The target is a transcriptional regulatory protein from Stenotrophomonas, possibly a single domain of it.

Target sequence: MAFTERRCRICGCTELQACRGGCSWIDKDLCSSCGEAASHTAPVIMGQRLLIAGSSIKLSRTEAVVMQVLVAAPDRLVEVDALHAAMYPGSKPPSRESNVLQVLVSRVRRKLAAAGHKHAIETIRLRGYRFVMPQGGAA

Starting minibinder, 90 residues: NNNHRGNHGKYSERVVRRLHRQFRREMLRAARRELPDDYADYTEHILNTPVDTQDELLDIIDELEELFTDIGMFSREMRRIIRKFRRILQ

All the structures and binding outcomes described here are computed predictions, and none has been measured.

## Round 1: T49Q

Thr49, in a binder loop, lies against the target's Arg61 and hydrogen-bonds to it. With T49Q, predicted affinity is essentially unchanged. Glutamine keeps the hydrogen bond, so one neutral polar side chain seems to serve about as well as the other. The starting design remains the incumbent.

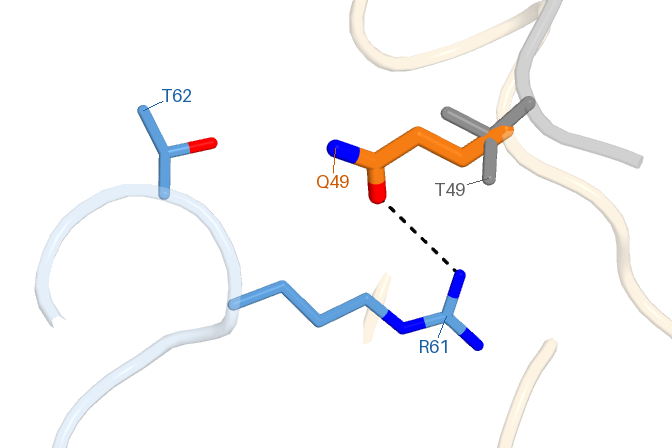
T49Q beside target Arg61 and Thr62, with the old side chain in gray, the new one in orange and target residues in blue. The close-ups each come from a single predicted structure, whose polar contacts are dashed; the discussion ignores those that don't recur across predictions.

## Round 2: Y39L

Y39L replaces a tyrosine on the binder's helix 2 that rests on target Asn99 and Val100. The variant underperforms in silico and cannot be placed reliably on the target. Leucine may cover this patch less well than a broad ring, though there are no dependable contacts to check that against.

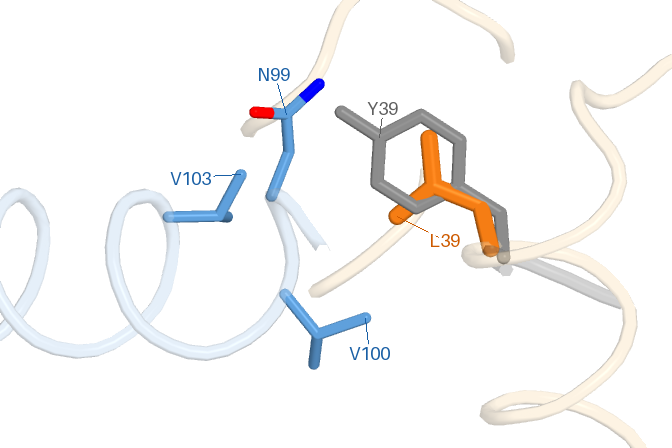
Y39L, shown with target Asn99, Val100 and Val103.

## Round 3: Y42I/H45D

Two helix 2 residues change together. Tyr42 hydrogen-bonds to target Thr62 and packs against Thr62, Tyr88 and Val100. The binder's His45 touches target Tyr88 and hydrogen-bonds to Ser91 and the Met87 backbone.

The pair gives a predicted loss, and the binding geometry becomes uncertain. Neither new side chain would normally donate a hydrogen bond, which could matter, but the two effects cannot be separated.

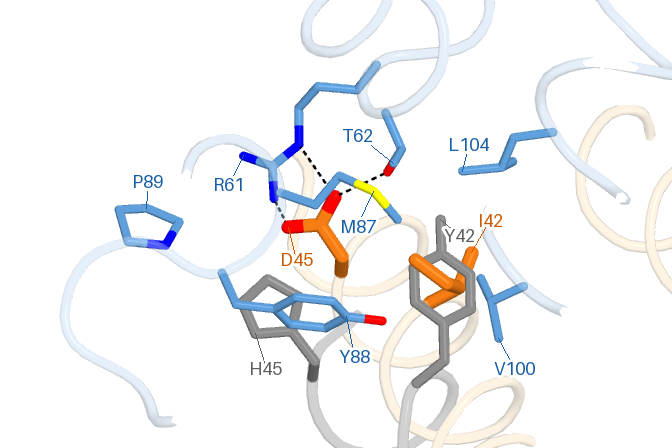
Y42I/H45D among target residues including Thr62, Met87, Tyr88 and Val100.

## Round 4: D41Y

Asp41, also on helix 2, has no consistent contact with the target. Changing it to tyrosine brings a large predicted gain. The new ring packs against target Tyr88, and the residue hydrogen-bonds to the backbone of target Lys92. Tyrosine probably spans a gap that aspartate cannot, offering this target loop both an aromatic face and a polar tip. D41Y is carried forward.

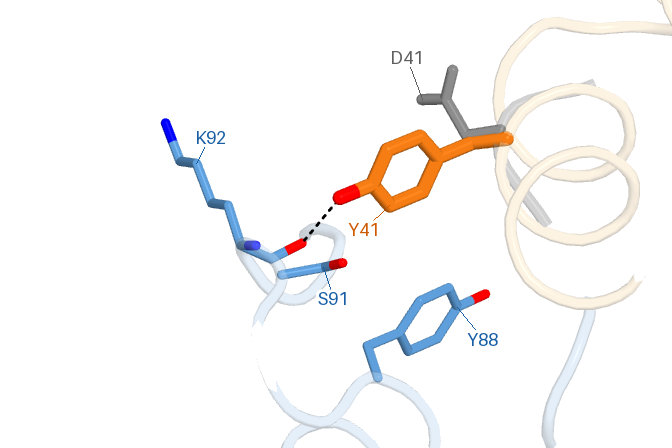
D41Y next to target Tyr88, Ser91 and Lys92.

## Round 5: E63S

On the binder's helix 3, Glu63 hydrogen-bonds to target Thr62. Predicted affinity falls when it is shortened to serine, which only grazes target Arg61.

Some new packing appears elsewhere, but binder Glu66 and Asp70 lose their salt bridges to target Arg107 and Arg110, respectively, and Asp70 ends up near the like charge of the target's own Glu63. The longer side chain may help hold helix 3 in register.

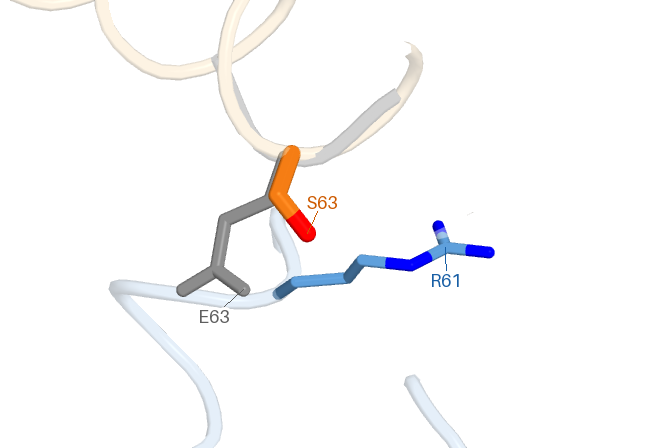
E63S near target Arg61, with the old binder overlaid on the new pose.

## Round 6: I46V/I60T

Ile46 on helix 2 only brushes target Thr62, while Ile60 on helix 3 has no lasting target contact. I46V/I60T outperforms the incumbent in silico, and both mutations are kept.

Val46 makes marginal contact with target Arg61, Thr60 hydrogen-bonds to that arginine, and binder Glu63 gains a salt bridge to it. More polar surroundings plausibly suit its charged group, although neither mutation is tested alone.

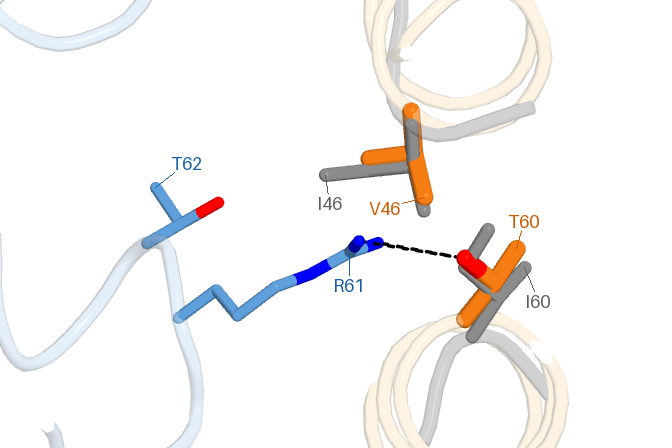
I46V/I60T with target Arg61 and Thr62.

## Round 7: Y42S/I71F

This round removes the Tyr42 ring from target Thr62, Tyr88 and Val100, and enlarges Ile71, which sits on helix 3 against target Val103. Predicted affinity falls sharply, and no trustworthy bound arrangement emerges. Serine could leave a cavity, phenylalanine could crowd its neighbours, or both.

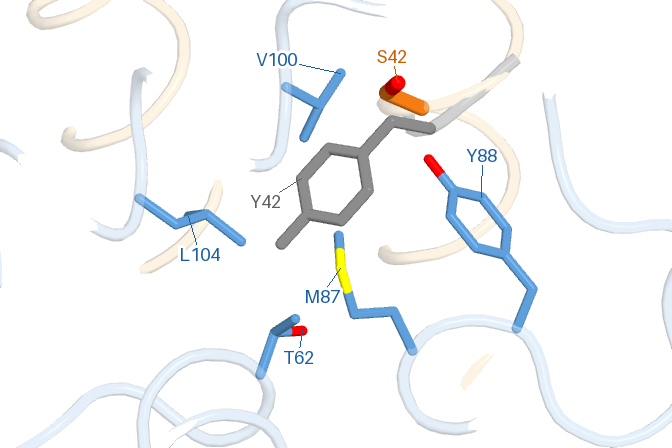
Y42S overlaid on the earlier design's pose, with target Thr62, Met87, Tyr88, Val100 and Leu104.

## Round 8: T49E/I71Y

In the incumbent, Thr49 only skims target Arg61, and Ile71 still meets target Val103. Mutating them to glutamate and tyrosine produces a large predicted loss.

Both new residues keep much the same contacts, and Glu49 forms no salt bridge with the arginine. Binder Asp38 even adds a hydrogen bond to target Ser98, and binder Asp70 gains packing on target Arg107. The contacts do not explain this result.

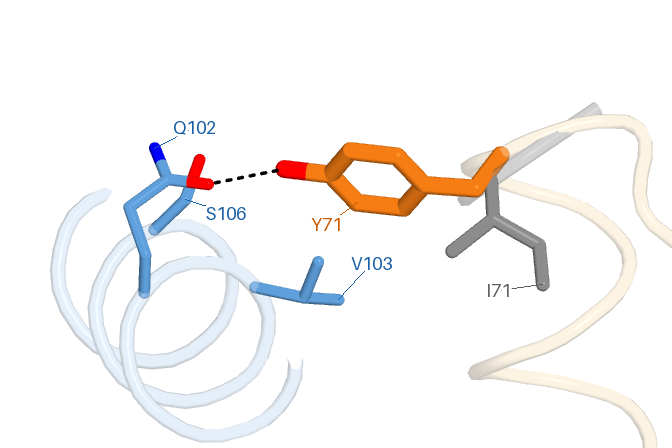
I71Y alongside target Gln102, Val103 and Ser106.

## Round 9: H45V

The binder's His45 now hydrogen-bonds to the backbone of target Met87 and leans on Tyr88 and Pro89. With valine in its place, the design underperforms in silico. Val45 retains only the Tyr88 contact, and the salt bridge from binder Glu63 to target Arg61 disappears. A likely cost is that valine's side chain cannot hydrogen-bond to this stretch of the target.

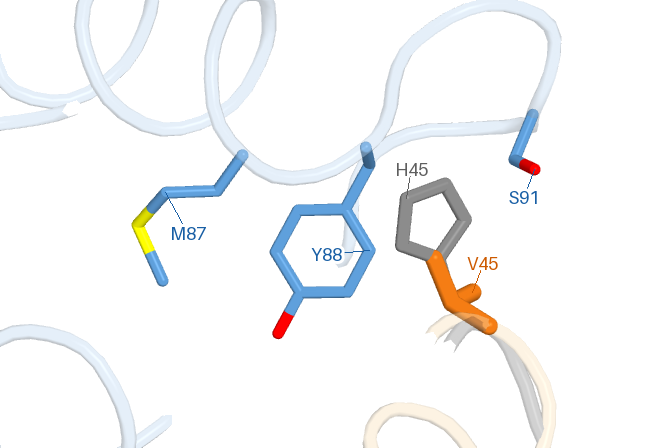
H45V with target Met87, Tyr88 and Ser91, the old binder superimposed on the new pose.

## Round 10: Y41W

Y41W enlarges the binder ring that lies against target Tyr88 and bonds to the Lys92 backbone. Predicted affinity falls steeply. Trp41 still reaches Tyr88 but lacks the hydrogen bond. Elsewhere, binder Glu66 stops packing on target Arg107, while binder Asp38 gains a bond to target Ser98. Tryptophan's bulk and differently placed donor may make it hard to fit without disturbing other contacts.

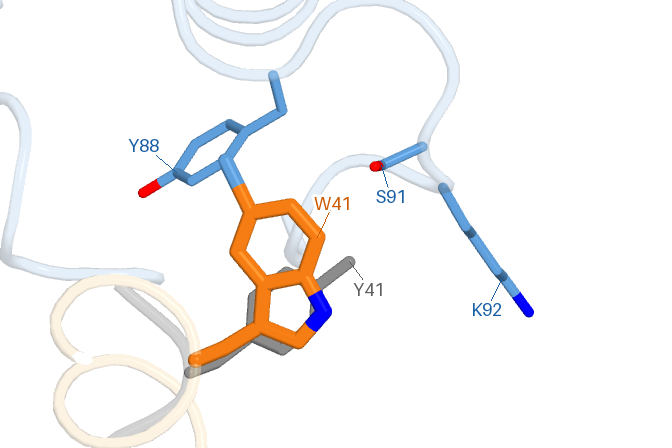
Y41W beside target Tyr88, Ser91 and Lys92.

## Round 11: H45Q

Glutamine replaces His45, the binder's contact with target Tyr88, Pro89 and the Met87 backbone. The variant is about level with the incumbent in silico and is not adopted. Gln45 packs against target Tyr88 and hydrogen-bonds to Ser91. Set beside valine, this suggests that the position benefits from packing plus a hydrogen bond, with some freedom in the partner.

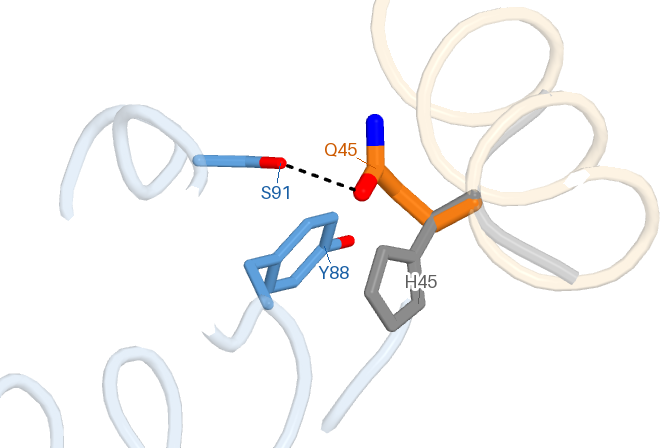
H45Q near target Tyr88 and Ser91, with the old binder laid over the new pose.

## Round 12: Y41W/E66H

Tyr41, the partner of target Tyr88 and Lys92, again becomes tryptophan. Histidine also replaces Glu66 on helix 3, which packs and hydrogen-bonds with target Arg107 but lies near the target's acidic Glu63. The predicted loss is large.

This time Trp41 contacts both partners and keeps the Lys92 backbone bond, so that bond alone is unlikely to account for tyrosine's advantage. His66 still touches Arg107, but binder Glu63 loses its salt bridge to target Arg61 and its bond to the Thr62 backbone. Both Trp41 variants disturb helix 3 contacts, though here E66H may contribute.

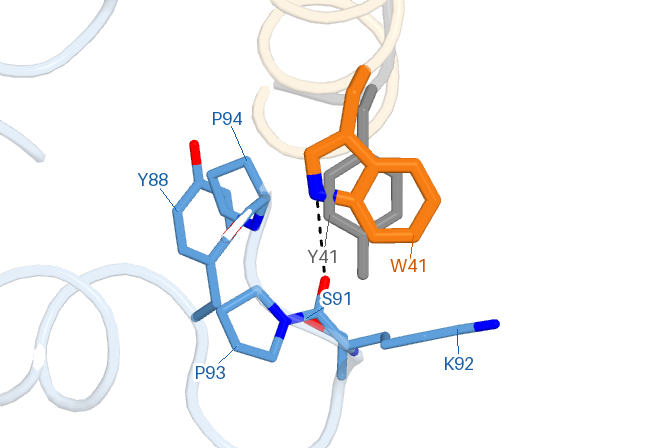
Y41W with target Tyr88, Ser91, Lys92, Pro93 and Pro94.

## Round 13: F85W

Phe85 sits on the binder's helix 4 and makes no regular contact with the target. Predicted affinity holds steady with tryptophan there. Trp85 does not engage the target either, which probably explains the indifference, and the incumbent stays.

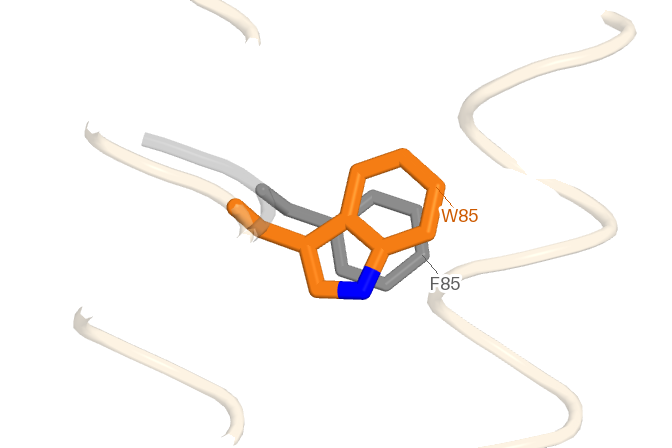
F85W, with no target residue near enough to draw.

## Round 14: Y42W/E63D

Binder Tyr42, nestled against target Thr62, Tyr88 and Val100, grows to tryptophan. Binder Glu63, which touches target Ser60, pairs with Arg61 and hydrogen-bonds to Thr62, shrinks to aspartate. The combination underperforms by a wide margin in silico.

Trp42 additionally reaches target Met87 and Leu104. Asp63 keeps a bond to Thr62 but pairs with target Arg107 instead of Arg61, and binder Ile71 loses target Val103. The bigger ring, the shorter acid or both may shift how helix 3 sits, outweighing the added packing.

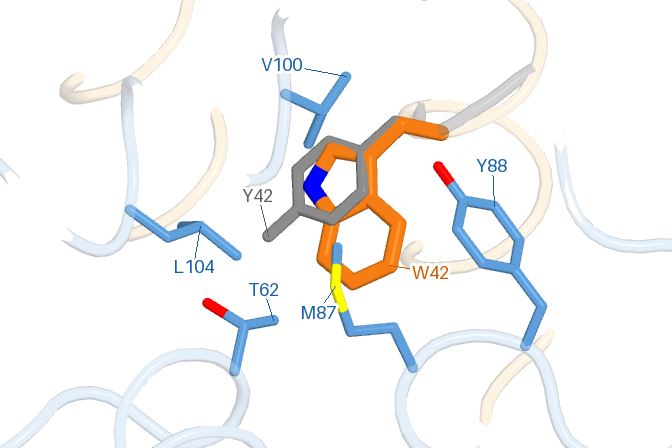
Y42W among target Thr62, Met87, Tyr88, Val100 and Leu104, with the old binder overlaid on the new pose.

## Round 15: Y42H

Here Tyr42 changes alone, putting a smaller ring where tyrosine bonds to target Thr62 and also meets Tyr88 and Val100. Predicted affinity rises. His42 packs against all three, and its hydrogen bond goes to Tyr88 instead of Thr62. A compact polar ring apparently suits this partly polar, partly hydrophobic site. Y42H joins the incumbent.

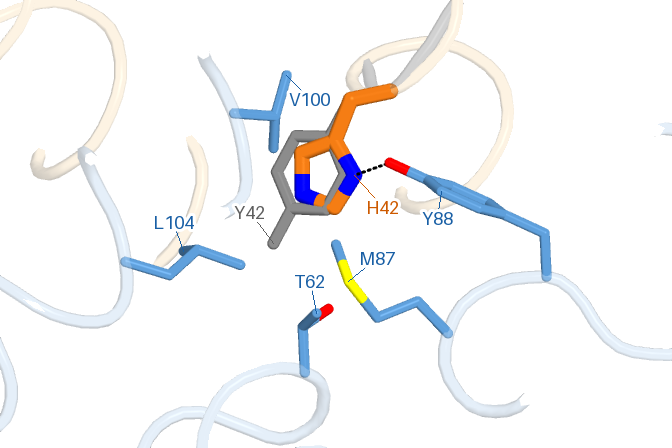
Y42H with target Thr62, Met87, Tyr88, Val100 and Leu104, the old binder superimposed on the new pose.

## Round 16: H4L/D59Y

His4, in a binder loop, has only glancing contact with target Arg7. Asp59 on helix 3 is similarly peripheral to target Gln48, Lys58 and Arg61. H4L/D59Y comes out as a predicted loss.

Leu4 has no stable contact, and Tyr59 remains on the fringe of the same residues. Removing a negative charge near lysine and arginine could be unfavorable, but the contacts give no clear explanation.

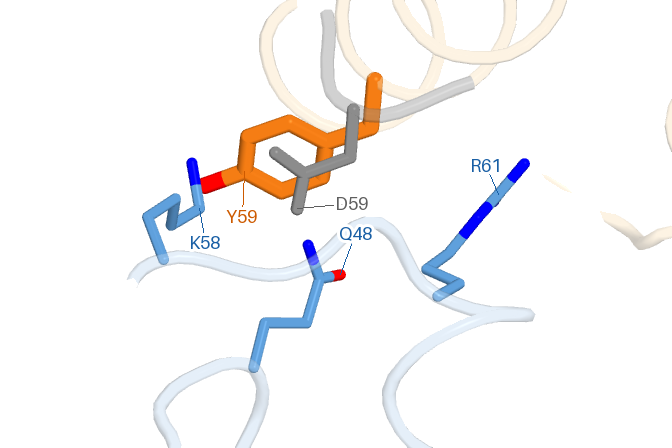
D59Y near target Gln48, Lys58 and Arg61.

## Round 17: T60E

The binder's Thr60 hydrogen-bonds to target Arg61. Substituting glutamate makes no appreciable difference to predicted affinity, so threonine stays. Glu60 does form a salt bridge with the arginine, but the cost of desolvating and ordering a flexible charged side chain may cancel the benefit.

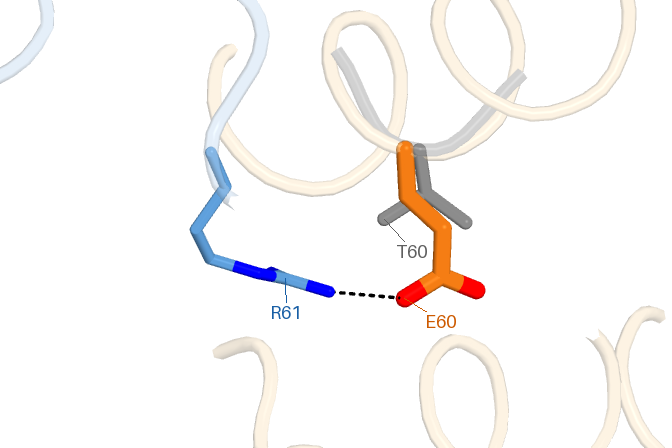
T60E beside target Arg61.

## Round 18: H42L/E63S

Leucine replaces binder His42, which packs against target Thr62, Tyr88 and Val100 and bonds to Tyr88. Serine replaces binder Glu63, which touches target Ser60 and bonds to Thr62. The result is a large predicted loss, with no well-defined binding mode. E63S was already unfavorable alone in an earlier background, and leucine's lack of a ring or polar group may add to the cost.

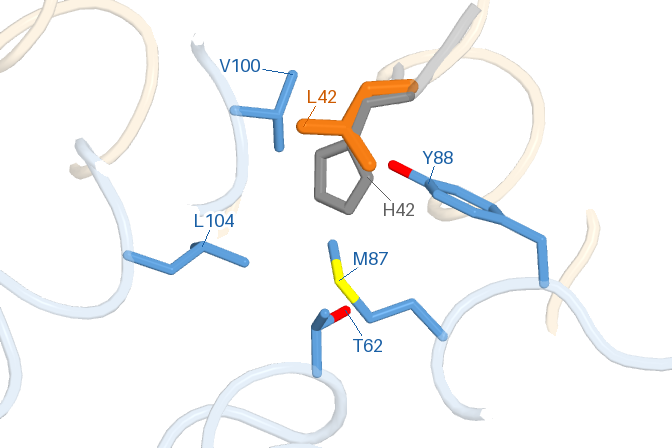
H42L overlaid on the earlier design's pose, with target Thr62, Met87, Tyr88, Val100 and Leu104.

## What this target wants from a binder

The best design of the series carries D41Y/Y42H/I46V/I60T. It far outperforms the start in silico, and its interface is modelled with confidence.

Final sequence: NNNHRGNHGKYSERVVRRLHRQFRREMLRAARRELPDDYAYHTEHVLNTPVDTQDELLDTIDELEELFTDIGMFSREMRRIIRKFRRILQ

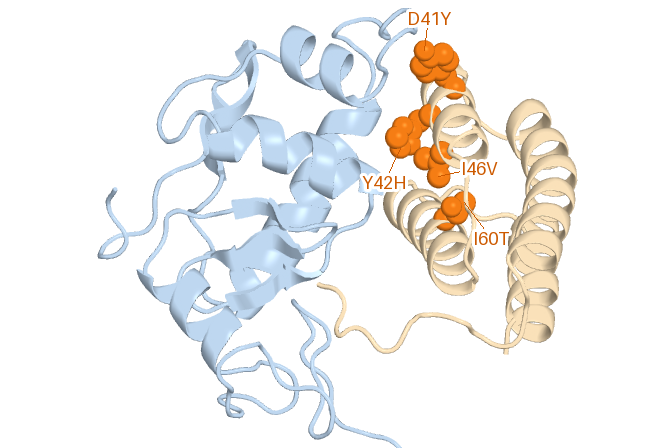
The final complex, with the target in pale blue, the binder in pale orange and side chains that differ from the start as orange spheres.

On helix 2, the predictions favor side chains that both pack and hydrogen-bond around target Tyr88: tyrosine at 41, histidine ahead of tyrosine at 42, and histidine or glutamine at 45. Binder Asp38 and Tyr39 cover target Ser98 to Val100, with tyrosine preferred to leucine at 39.

On helix 3, they favor polar and acidic residues facing a largely basic surface. Threonine or glutamate at 60 serves target Arg61, and glutamate at 63 reaches target Thr62. The final model also pairs binder Glu66 with target Arg107, pairs binder Asp70 with Arg107 and Arg110, and rests binder Ile71 on target Val103, though none of these three positions is varied alone.

The predictions argue against tryptophan at 41, valine at 45 and serine at 63. Aliphatic residues, serine or tryptophan at 42 and aromatics at 71 also look unfavorable, on the weaker evidence of paired mutations. Extra bulk or an added salt bridge does not by itself raise predicted affinity, so check whether each new side chain leaves the contacts of both helices intact.